Scientist: The target is the ribosomal subunit interface protein from Psittacicella: MALDVVGKAFEVTDAIKSHADKVVGKLSKLKVDLSYNTLALKKDGANYVTEYEVQTNLGRFFARGSATDCYVSITEAVNKIYDQVKKKLDKLQHPNKGKVAA

The starting antibody Fv, numbered sequentially along each chain, is: VH: QVQLQQSDAELVKPGASVKISCKASGYTYTDYDMHWVKQKPEQGLEWIGYIDMYNGNAKYNEKFKGKATLTADKSSSTAYMQLNSLTSEDSAVYFCKMDPFGYWGQGTTLTVSS VL: DIVMTQSQKFMSTSLGNRVSVTCKASQNVNNFVAWFQQKPGQSPKTLIYSASRRASGVPDRFTGSGSGTDFTLTINNVQSEDLAEYFCQQDYDDPVTFGGGTKLEIK

Co-folded model of the target and the binder:
């Protein structure tokens, strides 16, 4: 599923789109089906904020990245989604093991 | 599966403060926003603000700065809204909403009465 | 602040009909519009997000359309349980703002 990159009162450049596409490509390693794939960008004071949403066969996931560097904010959001999806996959492959008491 | 459970209705006197809670269950991540929305009888919905449950940062509608304070306990998946210096204009139903997933709490009725 | 206007406060229809609820933004909000249903005495329920995407569990007779400033919620084959108030919302820019609501009556 192709990535939609949109701005919330924010101009999305070709360089931003290219970086987002590259970093989002990381999710292909997890072998999940995507039905949609949306990355939104906005500015909040000195910070760039990236909001990343995906719909997968495992459910809907969301994460936010925030940094003074736009590209860092994108990478942060995508890394968080990667970790969420991987955690869900691991739970499905090892049912009940994730509920072991601390 | 995901459920938002809000604290019980409150009856309070003018000038008091109240703290309303919203506990999320059925979702194991902290990467979401908890929004708060006010609804007076026969009136529309009014956005108060949100808190980022991951980092605890809050954003407010300017109309509610000084009136509302948003906090979160990430470990218990619970968001809180404190309303200060209550007047009859604060009597309303207050909702929490988990964004972007769009789950709404059941609402907490606040009645400010002398 | 971005004003979201629902020009029809009340609408009346019959079972099985199609009804359209409109919402106009005071400036471009791209596709950052959501629609909510609120039945009497209940909390709101999210129907549509991103202007046209149905929330999980929402019947396909509910559709959202539009972008920019003009948005529509269409209810096909209206059912008795669709008696509710419908609100649009934008989250393109702070503060988040809602439309004034449209109450749907079913004859």
């Amino acid at each position: 599923m192709a990535l939609d990159v949109v701005g919330k009162a924010f101009e999305v450049t070709d360089a931003i789109k290219s970086h987002a596409d590259k970093v989002v490509g990381k999710l292909s390693k997890l072998k999940v089906d995507l039905s949609y794939n949306t990355l939104a960008l906005k500015k909040d004071g000195a910070n760039y904020v990236t909001e990343y949403e995906v719909q997968t066969n495992l459910g809907r996931f969301f994460a936010r990245g925030s940094a003074t560097d736009c590209y860092v904010s994108i990478t942060e959001a995508v890394n968080k989604i990667y970790d969420q999806v991987k955690k869900k996959l691991d739970k499905l492959q090892h049912p009940n093991k994730g509920k072991v008491a601390a | 599966q995901v459920q938002l459970q809000q604290s019980d209705a409150e009856l309070v006197k003018p000038g008091a403060s109240v703290k309303i809670s919203c506990k999320a269950s059925g979702y194991t991540y902290t990467d979401y926003d908890m929004h708060w929305v006010k609804q007076k009888p026969e009136q529309g919905l009014e956005w108060i603000g949100y808190i980022d449950m991951y980092n605890g940062n809050a954003k407010y509608n300017e109309k509610f700065k000084g009136k509302a304070t948003l906090t979160a306990d990430k470990s218990s998946s619970t968001a809180y809204m404190q309303l200060n210096s209550l007047t009859s204009e604060d009597s309303a139903v207050y909702f929490c909403k988990m964004d972007p997933f769009g789950y709404w709490g059941q609402g907490t009725t606040l009645t400010v009465s002398s | 602040d971005i004003v979201m206007t629902q020009s029809q406060k009340f609408m009346s229809t019959s079972l099985g009909n199609r009804v359209s609820v409109t919402c106009k933004a005071s400036q471009n909000v791209n596709n950052f519009v959501a629609w909510f249903q609120q039945k009497p005495g209940q909390s709101p329920k999210t129907l549509i997000y991103s202007a046209s995407r149905r929330a999980s569990g929402v019947p396909d007779r509910f559709t959202g359309s539009g972008s920019g400033t003009d948005f529509t919620l269409t209810i096909n084959n209206v059912q008795s349980e669709d008696l509710a108030e419908y609100f649009c919302q934008q989250d393109y820019d702070d503060p988040v703002t809602f439309g004034g609501g449209t109450k749907l009556e079913i004859k």

Colleague: All structures and binding outcomes here are computed predictions, not measurements.

Scientist: The first step is heavy-chain Tyr50Ser/light-chain Tyr92Leu. Tyr50 grazes target Lys42 and Arg64, while Tyr92 rests against target Lys8 and Ala9, hydrogen-bonding to the latter's backbone. Would you expect a looser hold?

Colleague: Yes, the predicted hold is far looser. Ser50 has no stable contact, and Leu92 keeps only target Lys8. Losing Ala9 may hurt, though either mutation could be responsible.

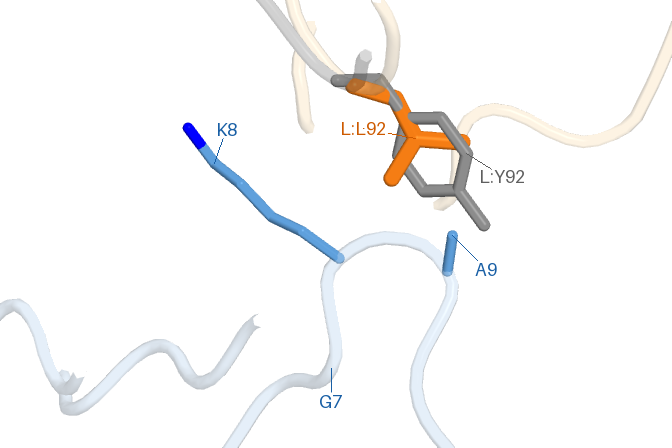
Light-chain Tyr92Leu is shown with the old side chain gray, the new one orange, and target Gly7, Lys8 and Ala9 blue. Here and below, any dashes link polar atoms that lie close in one sampled model; a bond that most other predictions lack is treated as absent in the text.

Scientist: Next is heavy-chain Tyr32Trp/Phe101Lys. Tyr32 brushes target Phe62, and Phe101 lies against target Arg60 and Phe62. True or false: this binds less well than the baseline.

Colleague: True, it is predicted to bind less well. Trp32 finds no lasting partner, and Lys101 trades packing for a hydrogen bond to target Arg60's backbone. Lysine probably covers this patch less well than a ring.

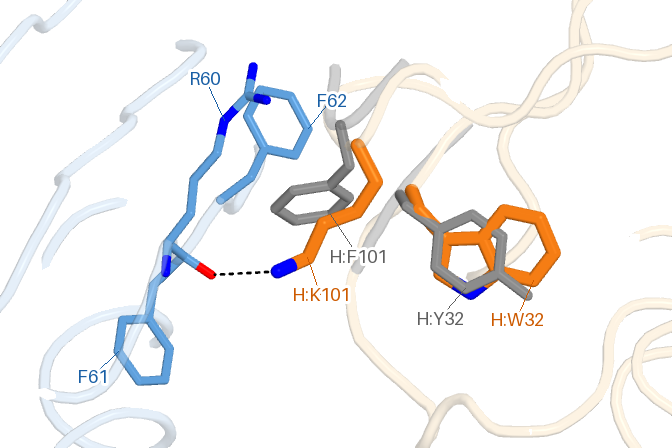
Heavy-chain Tyr32Trp/Phe101Lys appears with target Arg60, Phe61 and Phe62.

Scientist: In light-chain Asn31Arg/Tyr49Asn, Asn31 starts without a stable contact, and framework Tyr49 leans on target Arg60. Does binding go up, down or stay flat?

Colleague: Up, by prediction, making this the baseline. Arg31 forms a salt bridge with Asp4 on a target strand, while Asn49 holds nothing steadily. The new charge pair plausibly outweighs the lost packing, but the mutations come together.

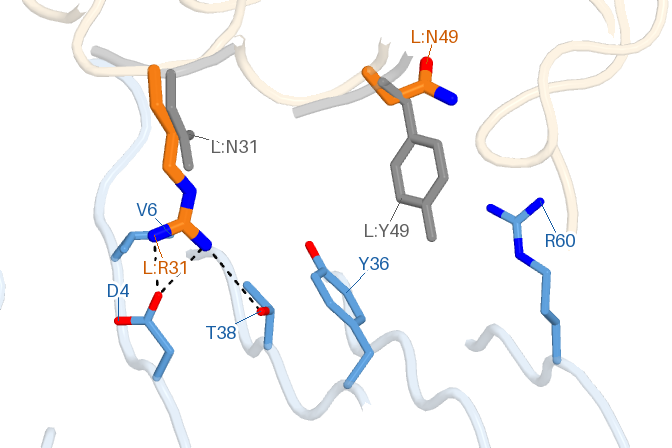
Light-chain Asn31Arg/Tyr49Asn appears with target Asp4, Thr38 and Arg60.

Scientist: Heavy-chain Tyr50, in CDR-H2, now only skims target Lys42. Will Tyr50Met engage the target more strongly?

Colleague: Yes, more strongly in the model, and it carries forward. Met50 has no persistent contact, and other contacts are both gained and lost, so they don't clearly explain the improvement.

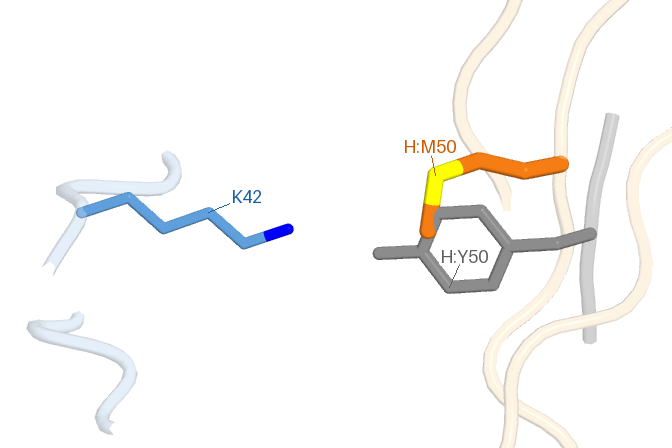
Heavy-chain Tyr50Met is shown beside target Lys42.

Scientist: Now heavy-chain Asp31Ser/light-chain Asp91Trp. Asp31 touches target Phe62, Ala63 and Arg64, hydrogen-bonds to Arg64's backbone and pairs with target Lys80. Asp91 pairs with target Lys8. Does binding survive intact?

Colleague: Yes, and predicted binding improves, giving a new baseline with a shifted pose. Ser31 meets the target's helix, touching Lys80 and hydrogen-bonding to Gln84. Trp91 covers target Glu51 and Phe62, and its backbone bonds to target Lys8. Heavy-chain Asp52 takes over the Lys80 salt bridge, and heavy-chain Met50 reaches target Arg64. Added packing and rearranged charge pairs may both help.

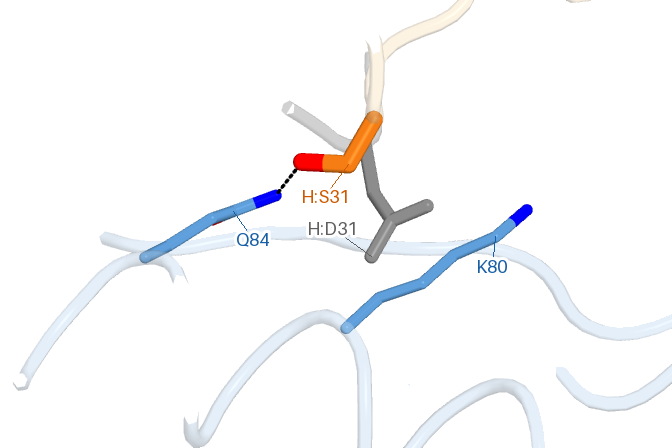
Heavy-chain Asp31Ser appears with target Lys80 and Gln84, the old binder overlaid on the new pose.

Scientist: Take heavy-chain Ser31Asp/light-chain Asn49Tyr. Ser31 has those helix contacts, and Asn49 grazes target Glu53 and Arg60. Would you expect the hold to loosen?

Colleague: Yes, the modelled hold loosens greatly. Tyr49 regains target Arg60, but Asp31 keeps only its backbone bond to target Gln84 and touches Lys80 without a salt bridge. Serine's small hydroxyl may suit this pose better, although Tyr49 could share the blame.

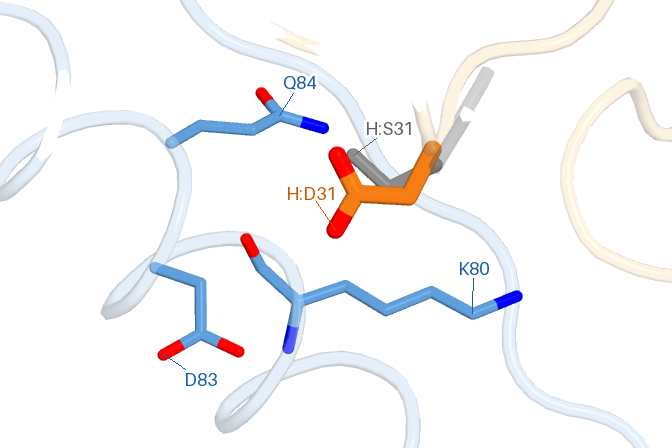
Heavy-chain Ser31Asp is shown with target Lys80, Asp83 and Gln84.

Scientist: Consider heavy-chain Met50Tyr/Asp52Glu. Met50 rests on target Arg64, and Asp52 pairs with target Lys80. True or false: binding falls below the baseline.

Colleague: True, it is predicted to fall far below. Tyr50 only brushes target Lys42 and Arg64, while Glu52 switches its salt bridge to Arg64. Heavy-chain Ser31 also loses some helix contacts, suggesting that larger residues here disturb the fit.

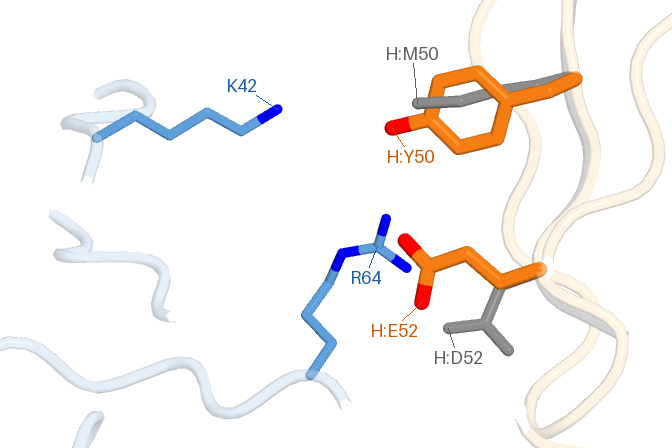
Heavy-chain Met50Tyr/Asp52Glu appears with target Lys42 and Arg64, the old binder overlaid on the new pose.

Scientist: Next comes heavy-chain Phe101Met/light-chain Tyr92Trp. Phe101 spans target Glu53, Arg60 and Phe62, while Tyr92 holds target Lys8 and bonds to Ala9's backbone. Up, down or flat?

Colleague: Sharply down, in the prediction. Met101 retains only target Arg60, and Trp92 keeps Lys8 but loses the Ala9 bond. Both original rings seem well matched to their sites, though neither is changed alone.

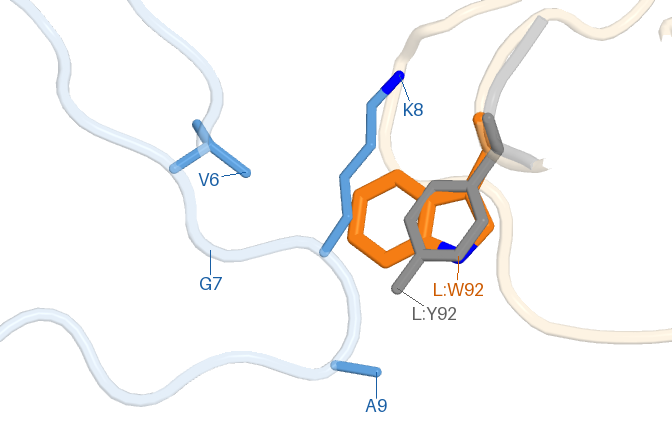
Light-chain Tyr92Trp is shown with target Val6, Gly7, Lys8 and Ala9.

Scientist: Heavy-chain Ser31Asp/light-chain Asn30Lys replaces the serine on target Lys80 and Gln84 and an asparagine that skims target Val6. Will it engage more strongly?

Colleague: No, the computed binding is much weaker. Lys30 bonds to the backbone of target Gly7 and Phe10, and Asp31 touches target Ala63 and pairs with Lys80. But the pose shifts, and heavy-chain Met50, Asp52 and Asp99 lose contacts. New bonds apparently need not repay those displaced.

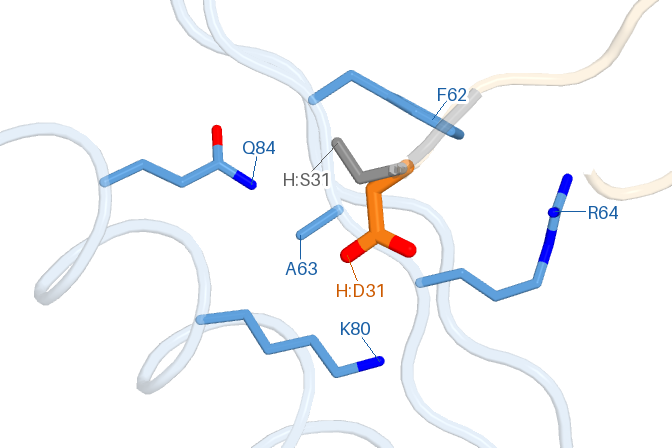
Heavy-chain Ser31Asp appears with target Ala63, Lys80 and Gln84, the old binder overlaid on the new pose.

Scientist: Light-chain Arg31, in CDR-L1, pairs with target Asp4 and hydrogen-bonds to target Thr38. What affinity change is expected for Arg31Lys?

Colleague: None to speak of is predicted, so the baseline keeps arginine. Lys31 preserves both interactions, adding a bond to target Tyr36 and packing against Tyr36 and Thr38. The shared positive charge probably matters most.

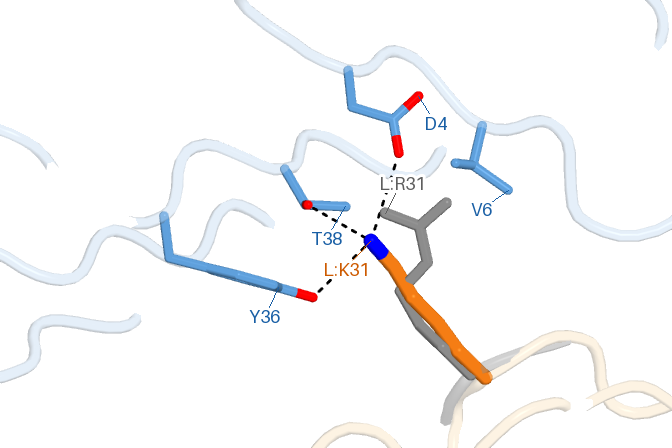
Light-chain Arg31Lys is shown with target Asp4, Tyr36 and Thr38.

Scientist: In heavy-chain Pro100Met/light-chain Arg53Tyr, the proline starts against target Phe62 and the arginine against target Tyr36. Would you expect a looser hold?

Colleague: Yes, a much looser one is predicted. Tyr53 still meets Tyr36, but Met100 hardly reaches Phe62. Proline's rigidity may support CDR-H3, and losing arginine's charge could also cost something.

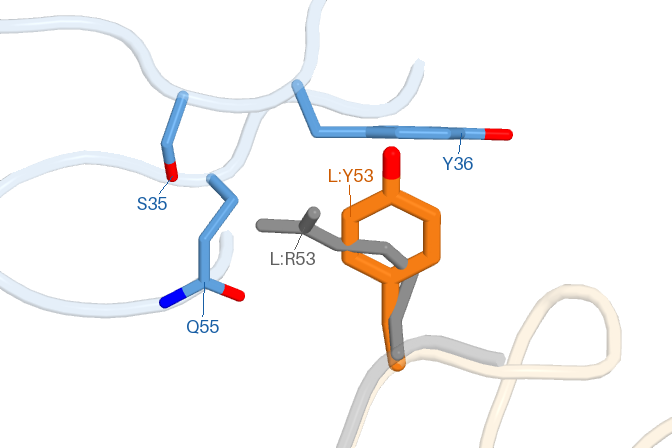
Light-chain Arg53Tyr appears with target Ser35, Tyr36 and Gln55.

Scientist: Light-chain Arg53Trp changes only that CDR-L2 residue on target Tyr36. True or false: it no longer binds as well as the baseline.

Colleague: True, predicted binding is far poorer. The model cannot place this variant reliably, so there are no trustworthy contacts to explain why.

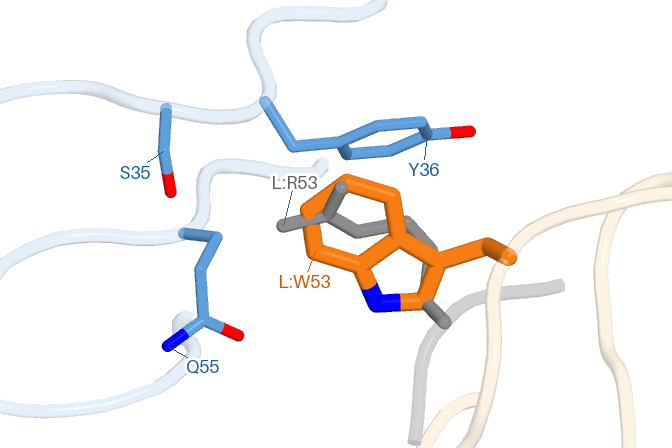
Light-chain Arg53Trp is shown with target Ser35, Tyr36 and Gln55.

Scientist: And light-chain Arg53Lys, at the same contact with target Tyr36: up, down or flat?

Colleague: Essentially flat in the model, so arginine stays. Lys53 also lies against Tyr36. This suggests the site prefers a flexible, positive side chain to a bulky ring.

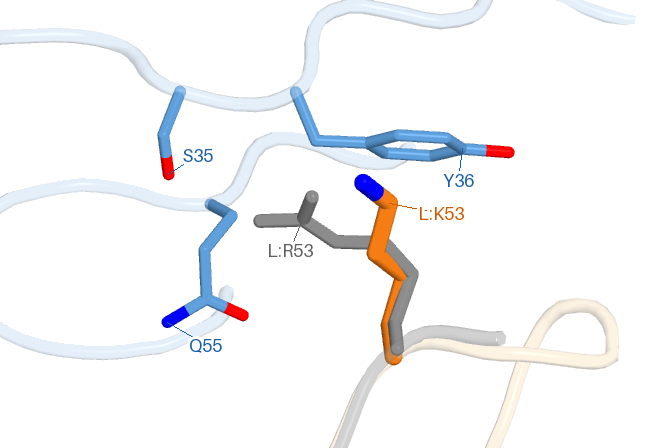
Light-chain Arg53Lys appears with target Ser35, Tyr36 and Gln55.

Scientist: Light-chain Arg31Ser replaces the arginine holding target Asp4 and Thr38. Will the binder engage more strongly?

Colleague: No, far less strongly, by prediction. Light-chain Ser31 makes no lasting contact. Since lysine is tolerated, serine likely lacks the reach and charge to pair with Asp4.

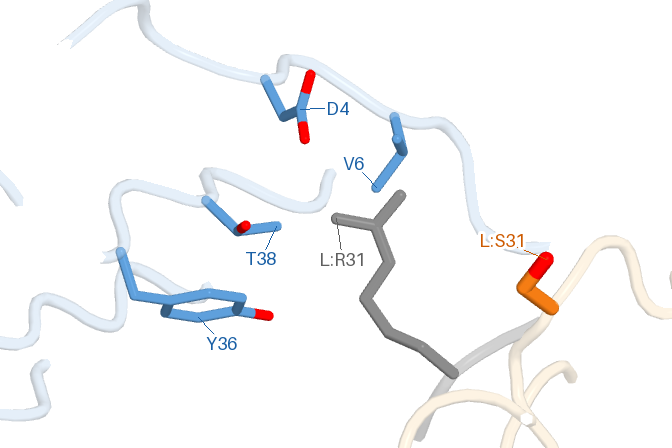
Light-chain Arg31Ser is shown with target Asp4, Tyr36 and Thr38.

Scientist: Heavy-chain Asp33Ile/Lys59His changes residues that form salt bridges with target Arg64 and Asp44, respectively. Does binding survive intact?

Colleague: No, it is predicted to weaken greatly, and no reliable pose emerges. Removing the charge pairs is a plausible cause, but their contributions cannot be separated.

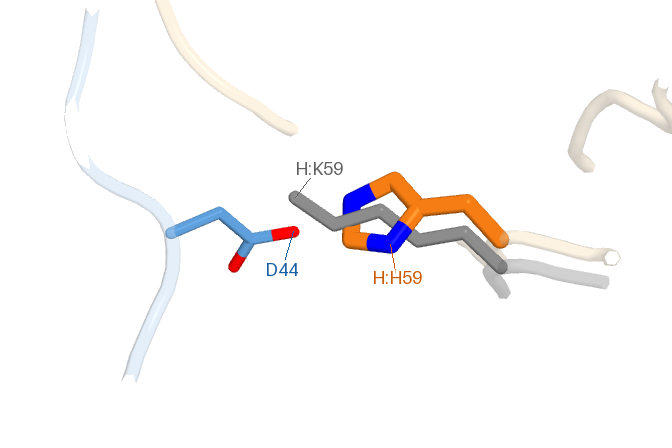
Heavy-chain Lys59His appears with target Asp44, the variant overlaid on the earlier design's pose.

Scientist: Which design is best overall?

Colleague: The one carrying heavy-chain Asp31Ser/Tyr50Met and light-chain Asn31Arg/Tyr49Asn/Asp91Trp. It is predicted to bind far better than the start, with a confidently modelled interface.

Its sequence is: VH: QVQLQQSDAELVKPGASVKISCKASGYTYTSYDMHWVKQKPEQGLEWIGMIDMYNGNAKYNEKFKGKATLTADKSSSTAYMQLNSLTSEDSAVYFCKMDPFGYWGQGTTLTVSS VL: DIVMTQSQKFMSTSLGNRVSVTCKASQNVNRFVAWFQQKPGQSPKTLINSASRRASGVPDRFTGSGSGTDFTLTINNVQSEDLAEYFCQQWYDDPVTFGGGTKLEIK

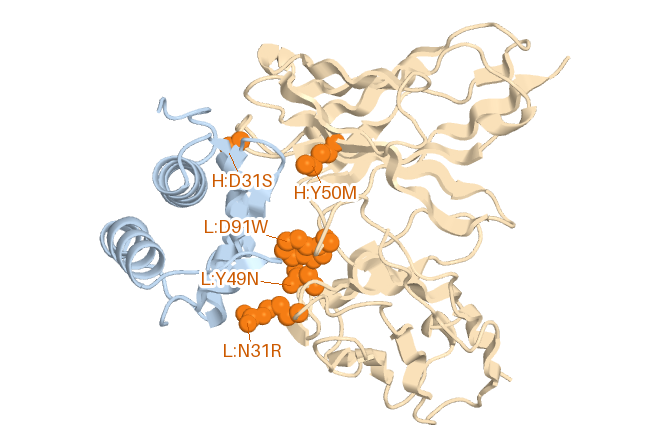
The whole final complex shows the target pale blue, the binder pale orange and side chains that differ from the start as orange spheres.

Scientist: What does this target want from a binder?

Colleague: Along the target's strands, the predictions favor long, positive side chains at light-chain 31, facing Asp4, and light-chain 53, against Tyr36. Single mutations support both, as well as methionine over tyrosine at heavy-chain 50.

With less certainty, they favor rings around target Phe62, supplied by heavy-chain Pro100 and Phe101 and light-chain Trp91, with light-chain Tyr92 at target Lys8 and Ala9. Small, polar heavy-chain Ser31 suits the target's helix, while heavy-chain Asp33, Asp52 and Lys59 complement target Arg64, Lys80 and Asp44, respectively.

They disfavor serine at light-chain 31 and tryptophan at light-chain 53. Paired mutations also caution against restoring aspartate at heavy-chain 31, replacing those rings or disturbing the salt bridges.